# Editing a minibinder against a polymerase beta nucleotidyltransferase domain

The target was a polymerase beta nucleotidyltransferase domain-containing protein from Methanosarcinales.

Target sequence: MDETPTTLDEIAGKIVNTIHPEKIIIFGSPAYSEPTEKSDIGILVIMETAKREIERIVVVNKLIREHRKKIDFNILVKTPAEVKHRLEICDPVISETISIGKVLARRKITHKTTKPLIT

Starting binder sequence: SWAAYKLQNLQALLVEALDDLPEAQPKGESEKVVKALKKLAREFAKALKKGAKPPGELRKALEEVRDIAFEEAKKHPKVEGRFKKFFEELAKEN

Structure prediction before any mutation:
Amino acid sequence: MDETPTTLDEIAGKIVNTIHPEKIIIFGSPAYSEPTEKSDIGILVIMETAKREIERIVVVNKLIREHRKKIDFNILVKTPAEVKHRLEICDPVISETISIGKVLARRKITHKTTKPLIT
Amino acid sequence: SWAAYKLQNLQALLVEALDDLPEAQPKGESEKVVKALKKLAREFAKALKKGAKPPGELRKALEEVRDIAFEEAKKHPKVEGRFKKFFEELAKEN
């Protein structure tokens, strides 16, 4: 039985509508590590921000509080420059998230305005 | 790596819980809980920065604060779930 797609769509929607990220990517990582049976679902939010990393995570946690009652998430929020740097130094978590993670949303330029694409 | 990102997320859970306590604005015992949580968050961060497992005294202190927080959470349901989730995640690390 699949997980309902609307849960992830709701999460992406809340994040997009409030903090307008460049991209949202989800990842699970049995290939990297020995995950617990409770599954570590990761969410990478890529956005421009001047906040410190802990503060960014708190903002996202508050946005998705209702969903966190049922699913354990690990949130990473990085700027595009930080992602580029982590890739340059071969951070295994960021590298695999970018390579095989599922894009839930990304900023897309359309004929009207810049518009997020939620997938 | 992944463990480091999970520990960062545990720290964020503590900060989130502390941010929410001022909205409830009870004084006295709730203020004591906030101070204890802030102290524990600093000790937790120091242990992580050294790369060591949290010492047994820190674990015992967290259990005491957990018990106090659960009693205060009966008065403030908004924070109970966040404290519970924090201590569950911390137990997985040990």

All structures and binding effects described here were predicted by computation, not measured in a laboratory.

## Round 1: D20V and K92D

For binding to the target, D20V with K92D was predicted to be detrimental relative to the starting design, the first template. Binder D20 had formed a salt bridge with target R65, and binder K92 another with target D72. The variant could not be placed reliably, and losing either charge pair may have contributed.

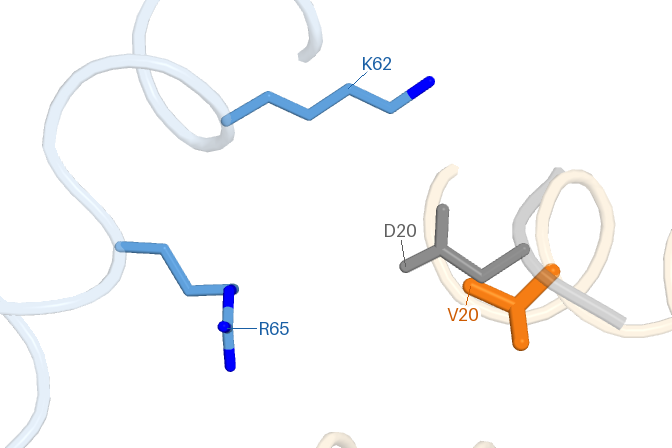
D20V near target K62 and R65, with the old side chain gray, the new one orange and target residues blue. The close-ups each come from a single predicted structure, whose polar contacts are dashed; the text counts only contacts that most of the models share.

## Round 2: Q11W, L40A and E72R

Predicted affinity following Q11W, L40A and E72R increased over the template. Binder W11 rested against target I54, as Q11 had, while position 40 made no steady target contact in either form. Binder R72 gained a salt bridge to target E55. Greater hydrophobic bulk and the new charge pair were both plausible causes. All three edits entered the template.

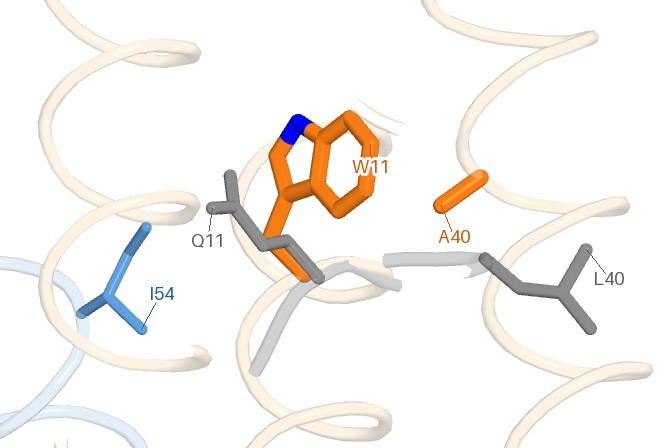
Q11W and L40A, with target I54.

## Round 3: E16V

With E16V, computed binding was weaker than the template's. Binder E16 had paired with target R65 and R68, whereas valine lay against target V58 and K62. The nonpolar contact apparently could not repay the lost salt bridges.

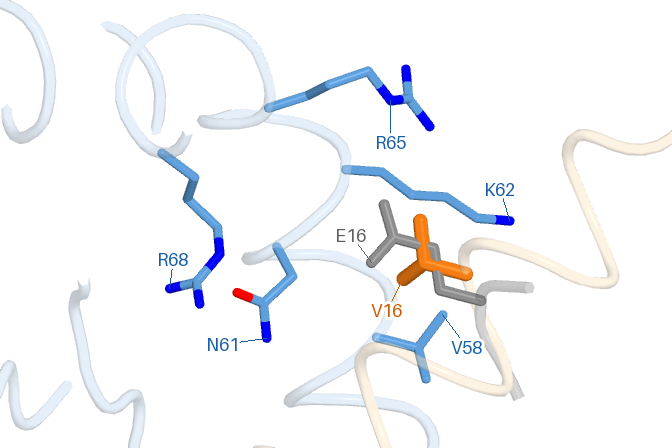
E16V among target V58, N61, K62, R65 and R68.

## Round 4: Y5R

Y5R was predicted to be highly detrimental to binding. Binder Y5, in the first helix, had nestled among target L76, K78, V93 and I94 and hydrogen-bonded to target D91. Arginine left no dependable pose, suggesting that this largely nonpolar site suited a ring better than a flexible, charged chain.

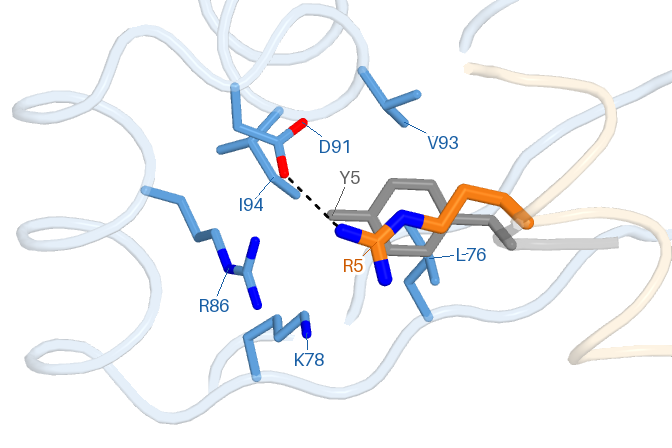
Y5R with target L76, K78, D91, V93 and I94.

## Round 5: K6Y

Following K6Y, predicted affinity fell far below the template's. Binder K6 had made a salt bridge to target D40, which neutral tyrosine could not reproduce. The binder's position became uncertain, hinting that this charge pair helped anchor the first helix.

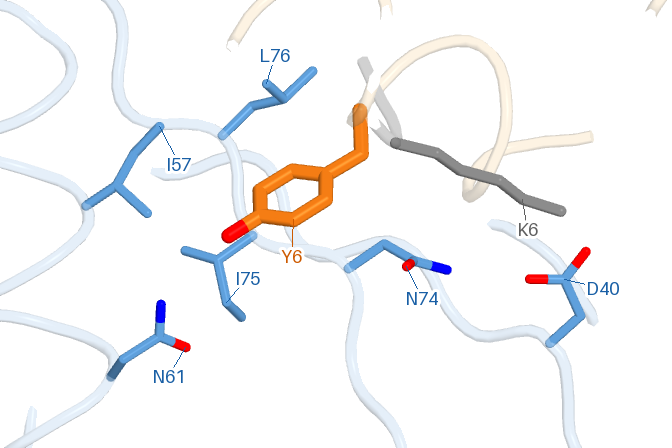
K6Y near target D40, N74, I75 and L76.

## Round 6: D20F

With D20F, modelled binding weakened relative to the template. The binder's new ring leaned on target R65, where aspartate had formed a salt bridge. Together with round 1, this suggested that the arginine preferred an acidic partner to a hydrophobic one.

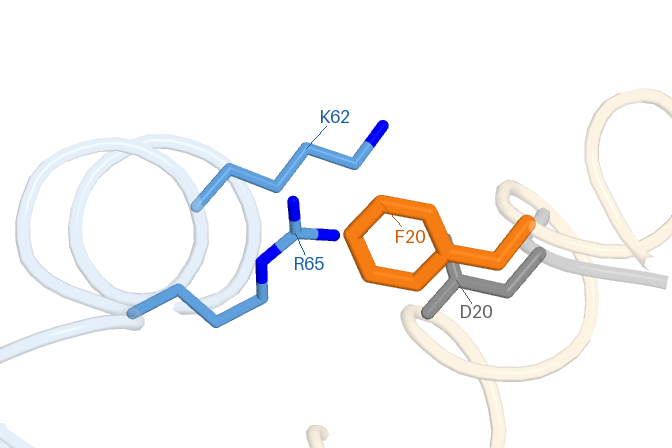
D20F beside target K62 and R65.

## Round 7: N9I, E64R and I68E

N9I, E64R and I68E together were predicted to be very harmful to binding, and no pose was trustworthy. Binder N9 had hydrogen-bonded to the backbone of target I75, which an isoleucine side chain cannot do. In the third helix, binder E64 had adjoined target R52, and binder I68 had touched target R52, I54 and E55. Both replacements risked like-charge repulsion, so all three edits were suspects.

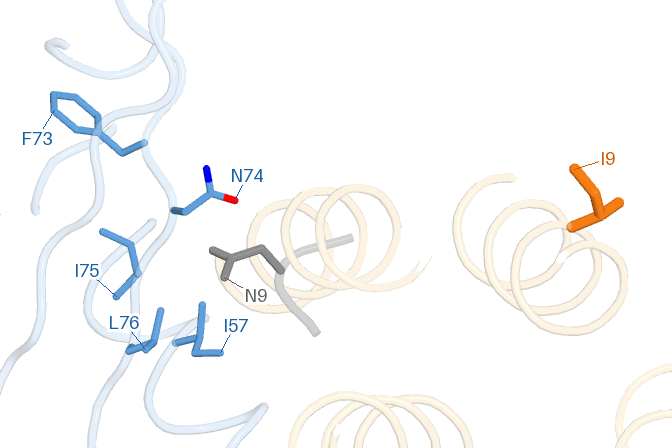
N9I, with the variant laid onto the earlier design's pose, near target F73, N74 and I75.

## Round 8: I68V and F70L

Computed affinity following I68V and F70L rose above the template's. Binder V68 kept isoleucine's contacts with target R52 and E55 but no longer reached I54. Position 70 had no steady target contact before or after. The contacts did not explain the gain, and both edits were carried forward.

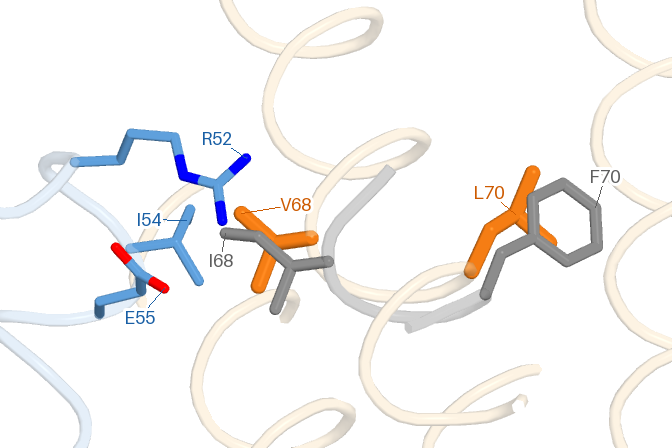
I68V and F70L, with target R52, I54 and E55.

## Round 9: K6N and A12I

With K6N and A12I, predicted binding was far weaker than the template's, and the pose was unreliable. Asparagine removed the charge that had paired with target D40. Binder A12 had sat against target I57, where isoleucine may have been too bulky, although its effect was not isolated.

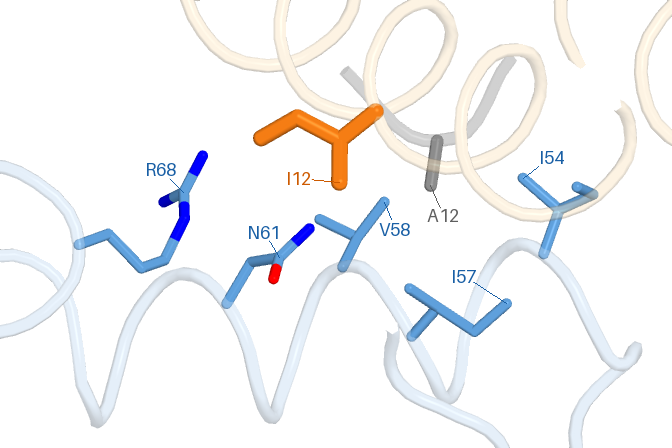
A12I, with the variant laid onto the earlier design's pose, near target I54, I57 and V58.

## Round 10: K6H, W11Y and E71W

The combination of K6H, W11Y and E71W was predicted to be severely detrimental to binding. Binder K6 and E71 had formed salt bridges with target D40 and R52, respectively, while binder W11 had only grazed target I54. No credible complex emerged, perhaps because mostly neutral histidine and uncharged tryptophan could sustain neither bridge.

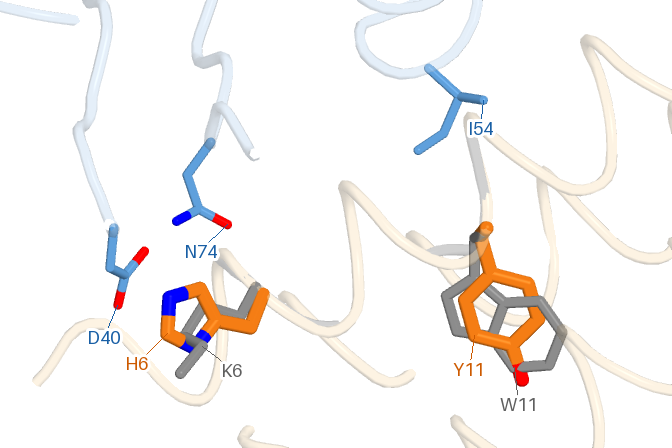
K6H and W11Y, with target D40, I54 and N74.

## Round 11: V15I

Following V15I, predicted affinity increased greatly over the template. Binder V15 had touched target I54 and V58, while isoleucine engaged only V58. Elsewhere, binder W2 gained contact with target G42, and binder Q8 with target I54. The extra methylene may have seated the helix better on this hydrophobic patch, though the contacts hardly explained so large a gain. V15I joined the template.

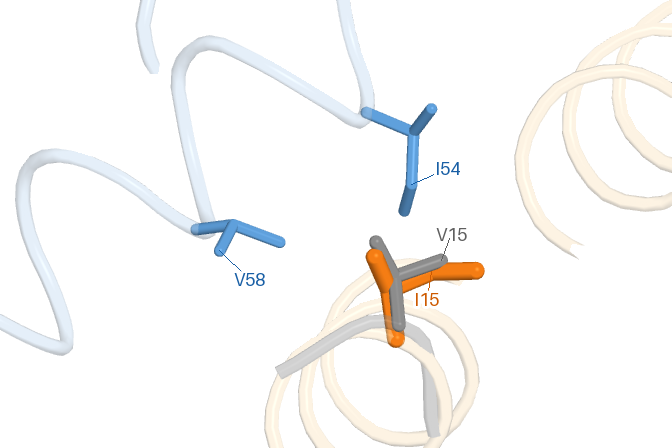
V15I beside target I54 and V58.

## Round 12: Y5K and N9D

With Y5K and N9D, computed binding dropped sharply from the template's, leaving the binder without a convincing position. Lysine, like arginine earlier, removed the ring from the site around target L76 and V93. Aspartate lacked the amide donor that binder N9 may have used to bond to the backbone of target I75. Either loss could have mattered.

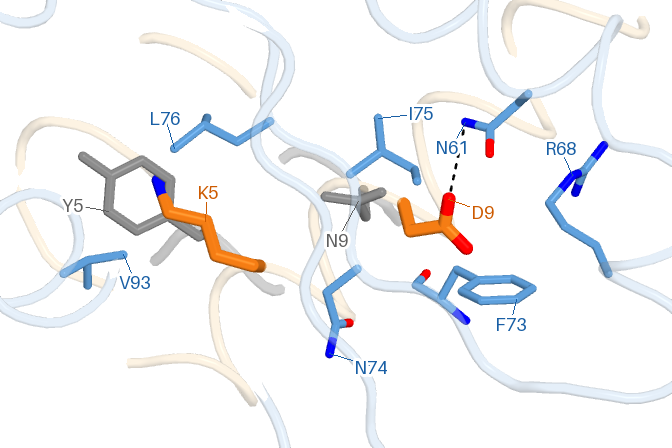
Y5K and N9D, with target N74, I75, L76 and V93.

## Round 13: Q8L, W11Q and E16V

Q8L, W11Q and E16V were together predicted to be strongly detrimental to binding. Binder L8 kept glutamine's contacts with target I54 and I57 and added E53. Binder Q11, like tryptophan, only brushed target I54. Binder V16 again forfeited the bridges to target R65 and R68. The loss exceeded that of E16V alone on an earlier template, hinting at a cost from position 8 or 11.

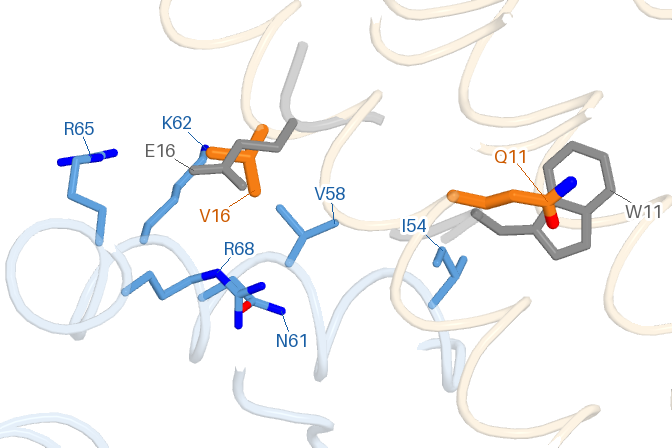
E16V and W11Q, with target I54, V58, K62, R65 and R68.

## Round 14: E16V and V68I

Modelled affinity following E16V and V68I decreased against the template. Binder V16 touched target V58 and K62 in place of the two arginines. Binder I68, though larger than valine, met target R52, I54 and E55 only lightly. The missing salt bridges could have been enough to explain the decline.

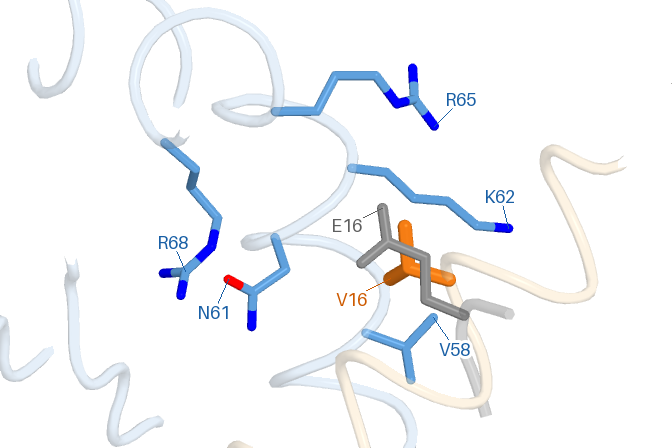
E16V near target V58, K62, R65 and R68.

## Round 15: Q25R

With Q25R, predicted binding was essentially unchanged from the template. Neither side chain at this binder loop position made steady contact with the target, so the added charge presumably had no partner. The edit was not kept.

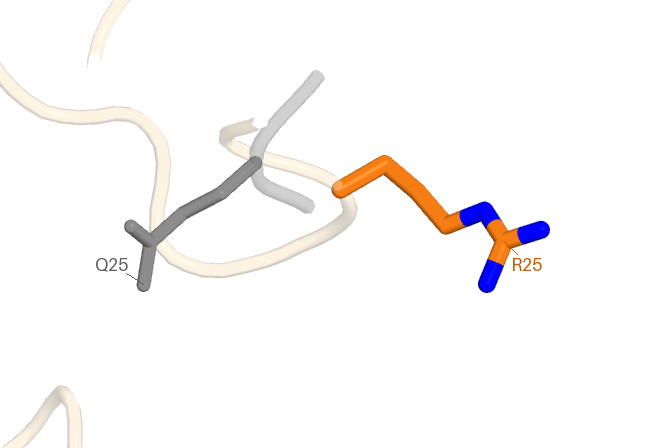
Q25R, with no target residue close enough to be drawn.

## Round 16: Q8A, W11Q and V68I

For binding, Q8A with W11Q and V68I was predicted to be highly unfavorable. Binder A8 scarcely reached target I54 and I57, which glutamine had lain against. Binder Q11 did contact target I54, but binder I68 retained only target R52. Coverage of the target's hydrophobic patch may have become too thin.

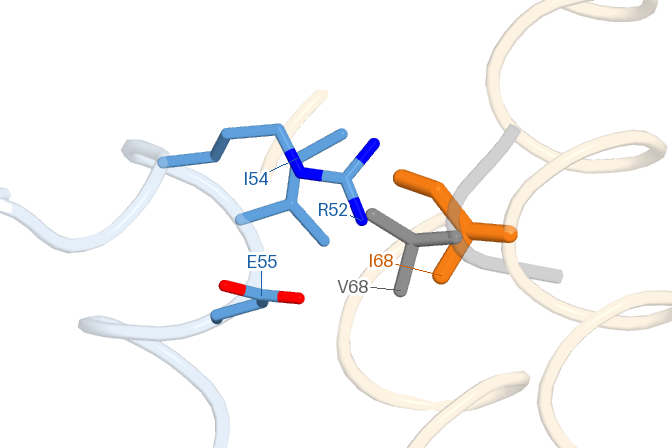
V68I beside target R52, I54 and E55.

## Round 17: Q8A, E16V and V68I

Following Q8A, E16V and V68I, computed affinity decreased from the template's. Binder A8 and I68 behaved as in round 16, and binder V16 lost the bridges to target R65 and R68. Yet the decline was smaller than in that round. This suggested that keeping binder W11 mattered, although its faint contact with target I54 did not show why.

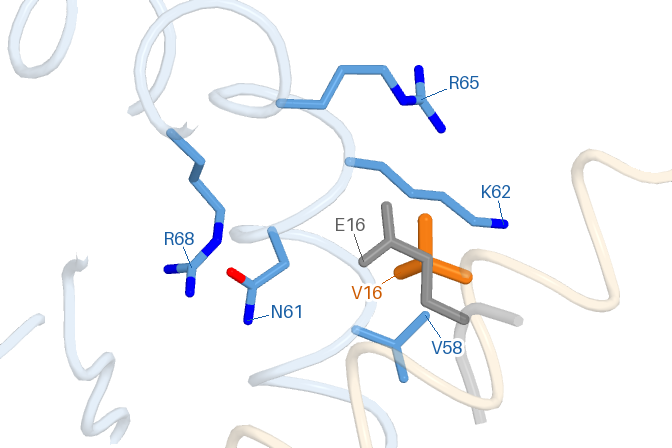
E16V with target V58, N61, K62, R65 and R68.

## Round 18: A12V and I15D

With A12V and I15D, predicted binding was much weaker than the template's, and the arrangement of the complex was doubtful. Binder A12 and I15 had rested on target I57 and V58, respectively. Valine may have crowded the first contact, while aspartate at the second would have put a charge against a hydrophobic surface.

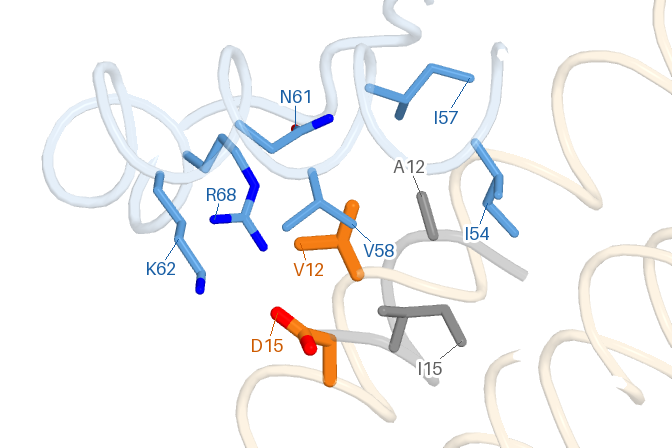
A12V and I15D near target I54, I57 and V58.

## Round 19: K6Q, W11Q and V68I

K6Q, W11Q and V68I together were predicted to be very detrimental to binding. Binder Q6 lost the bridge to target D40 and merely skimmed target N74. Binder Q11 touched target I54, and binder I68 again kept only target R52. The edits were not separated, but every variant lacking K6 had suffered a large predicted loss.

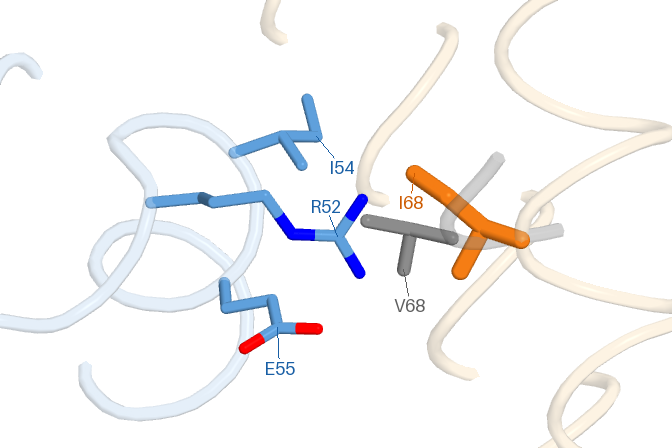
V68I with target R52, I54 and E55.

## What the predictions favored

The best design came from round 11. It carried Q11W, V15I, L40A, I68V, F70L and E72R, and was predicted to bind far better than the starting design, with a confidently modelled interface.

Final binder sequence: SWAAYKLQNLWALLIEALDDLPEAQPKGESEKVVKALKKAAREFAKALKKGAKPPGELRKALEEVRDVALERAKKHPKVEGRFKKFFEELAKEN

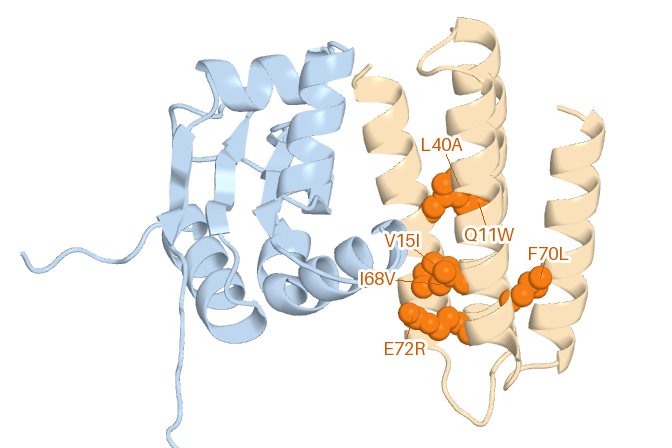
The final complex, with the target pale blue, the binder pale orange and side chains that differ from the start as orange spheres.

The binder's first helix carried most of the interface. The predictions favored aromatic Y5 among target L76, V93 and I94, positive K6 opposite target D40, and an amide at N9 for the backbone of target I75. Binder W2 lay against target F27 and V93 but was never varied. Along target I54, I57 and V58, they favored hydrophobic I15 and, less certainly, binder Q8, bulky W11 and small A12. Acidic binder residues suited the target's basic patch, with E16 meeting R65 and R68, and D20 meeting R65.

On the third helix, the favored design placed binder V68 and E71 against target R52, and binder R72 opposite target E55, though none was tested alone.

The predictions argued against trading salt bridges for nonpolar contact, removing the charge at binder position 6 and putting charged side chains into hydrophobic sites. More tentatively, they disfavored enlarging binder A12 or replacing binder W11.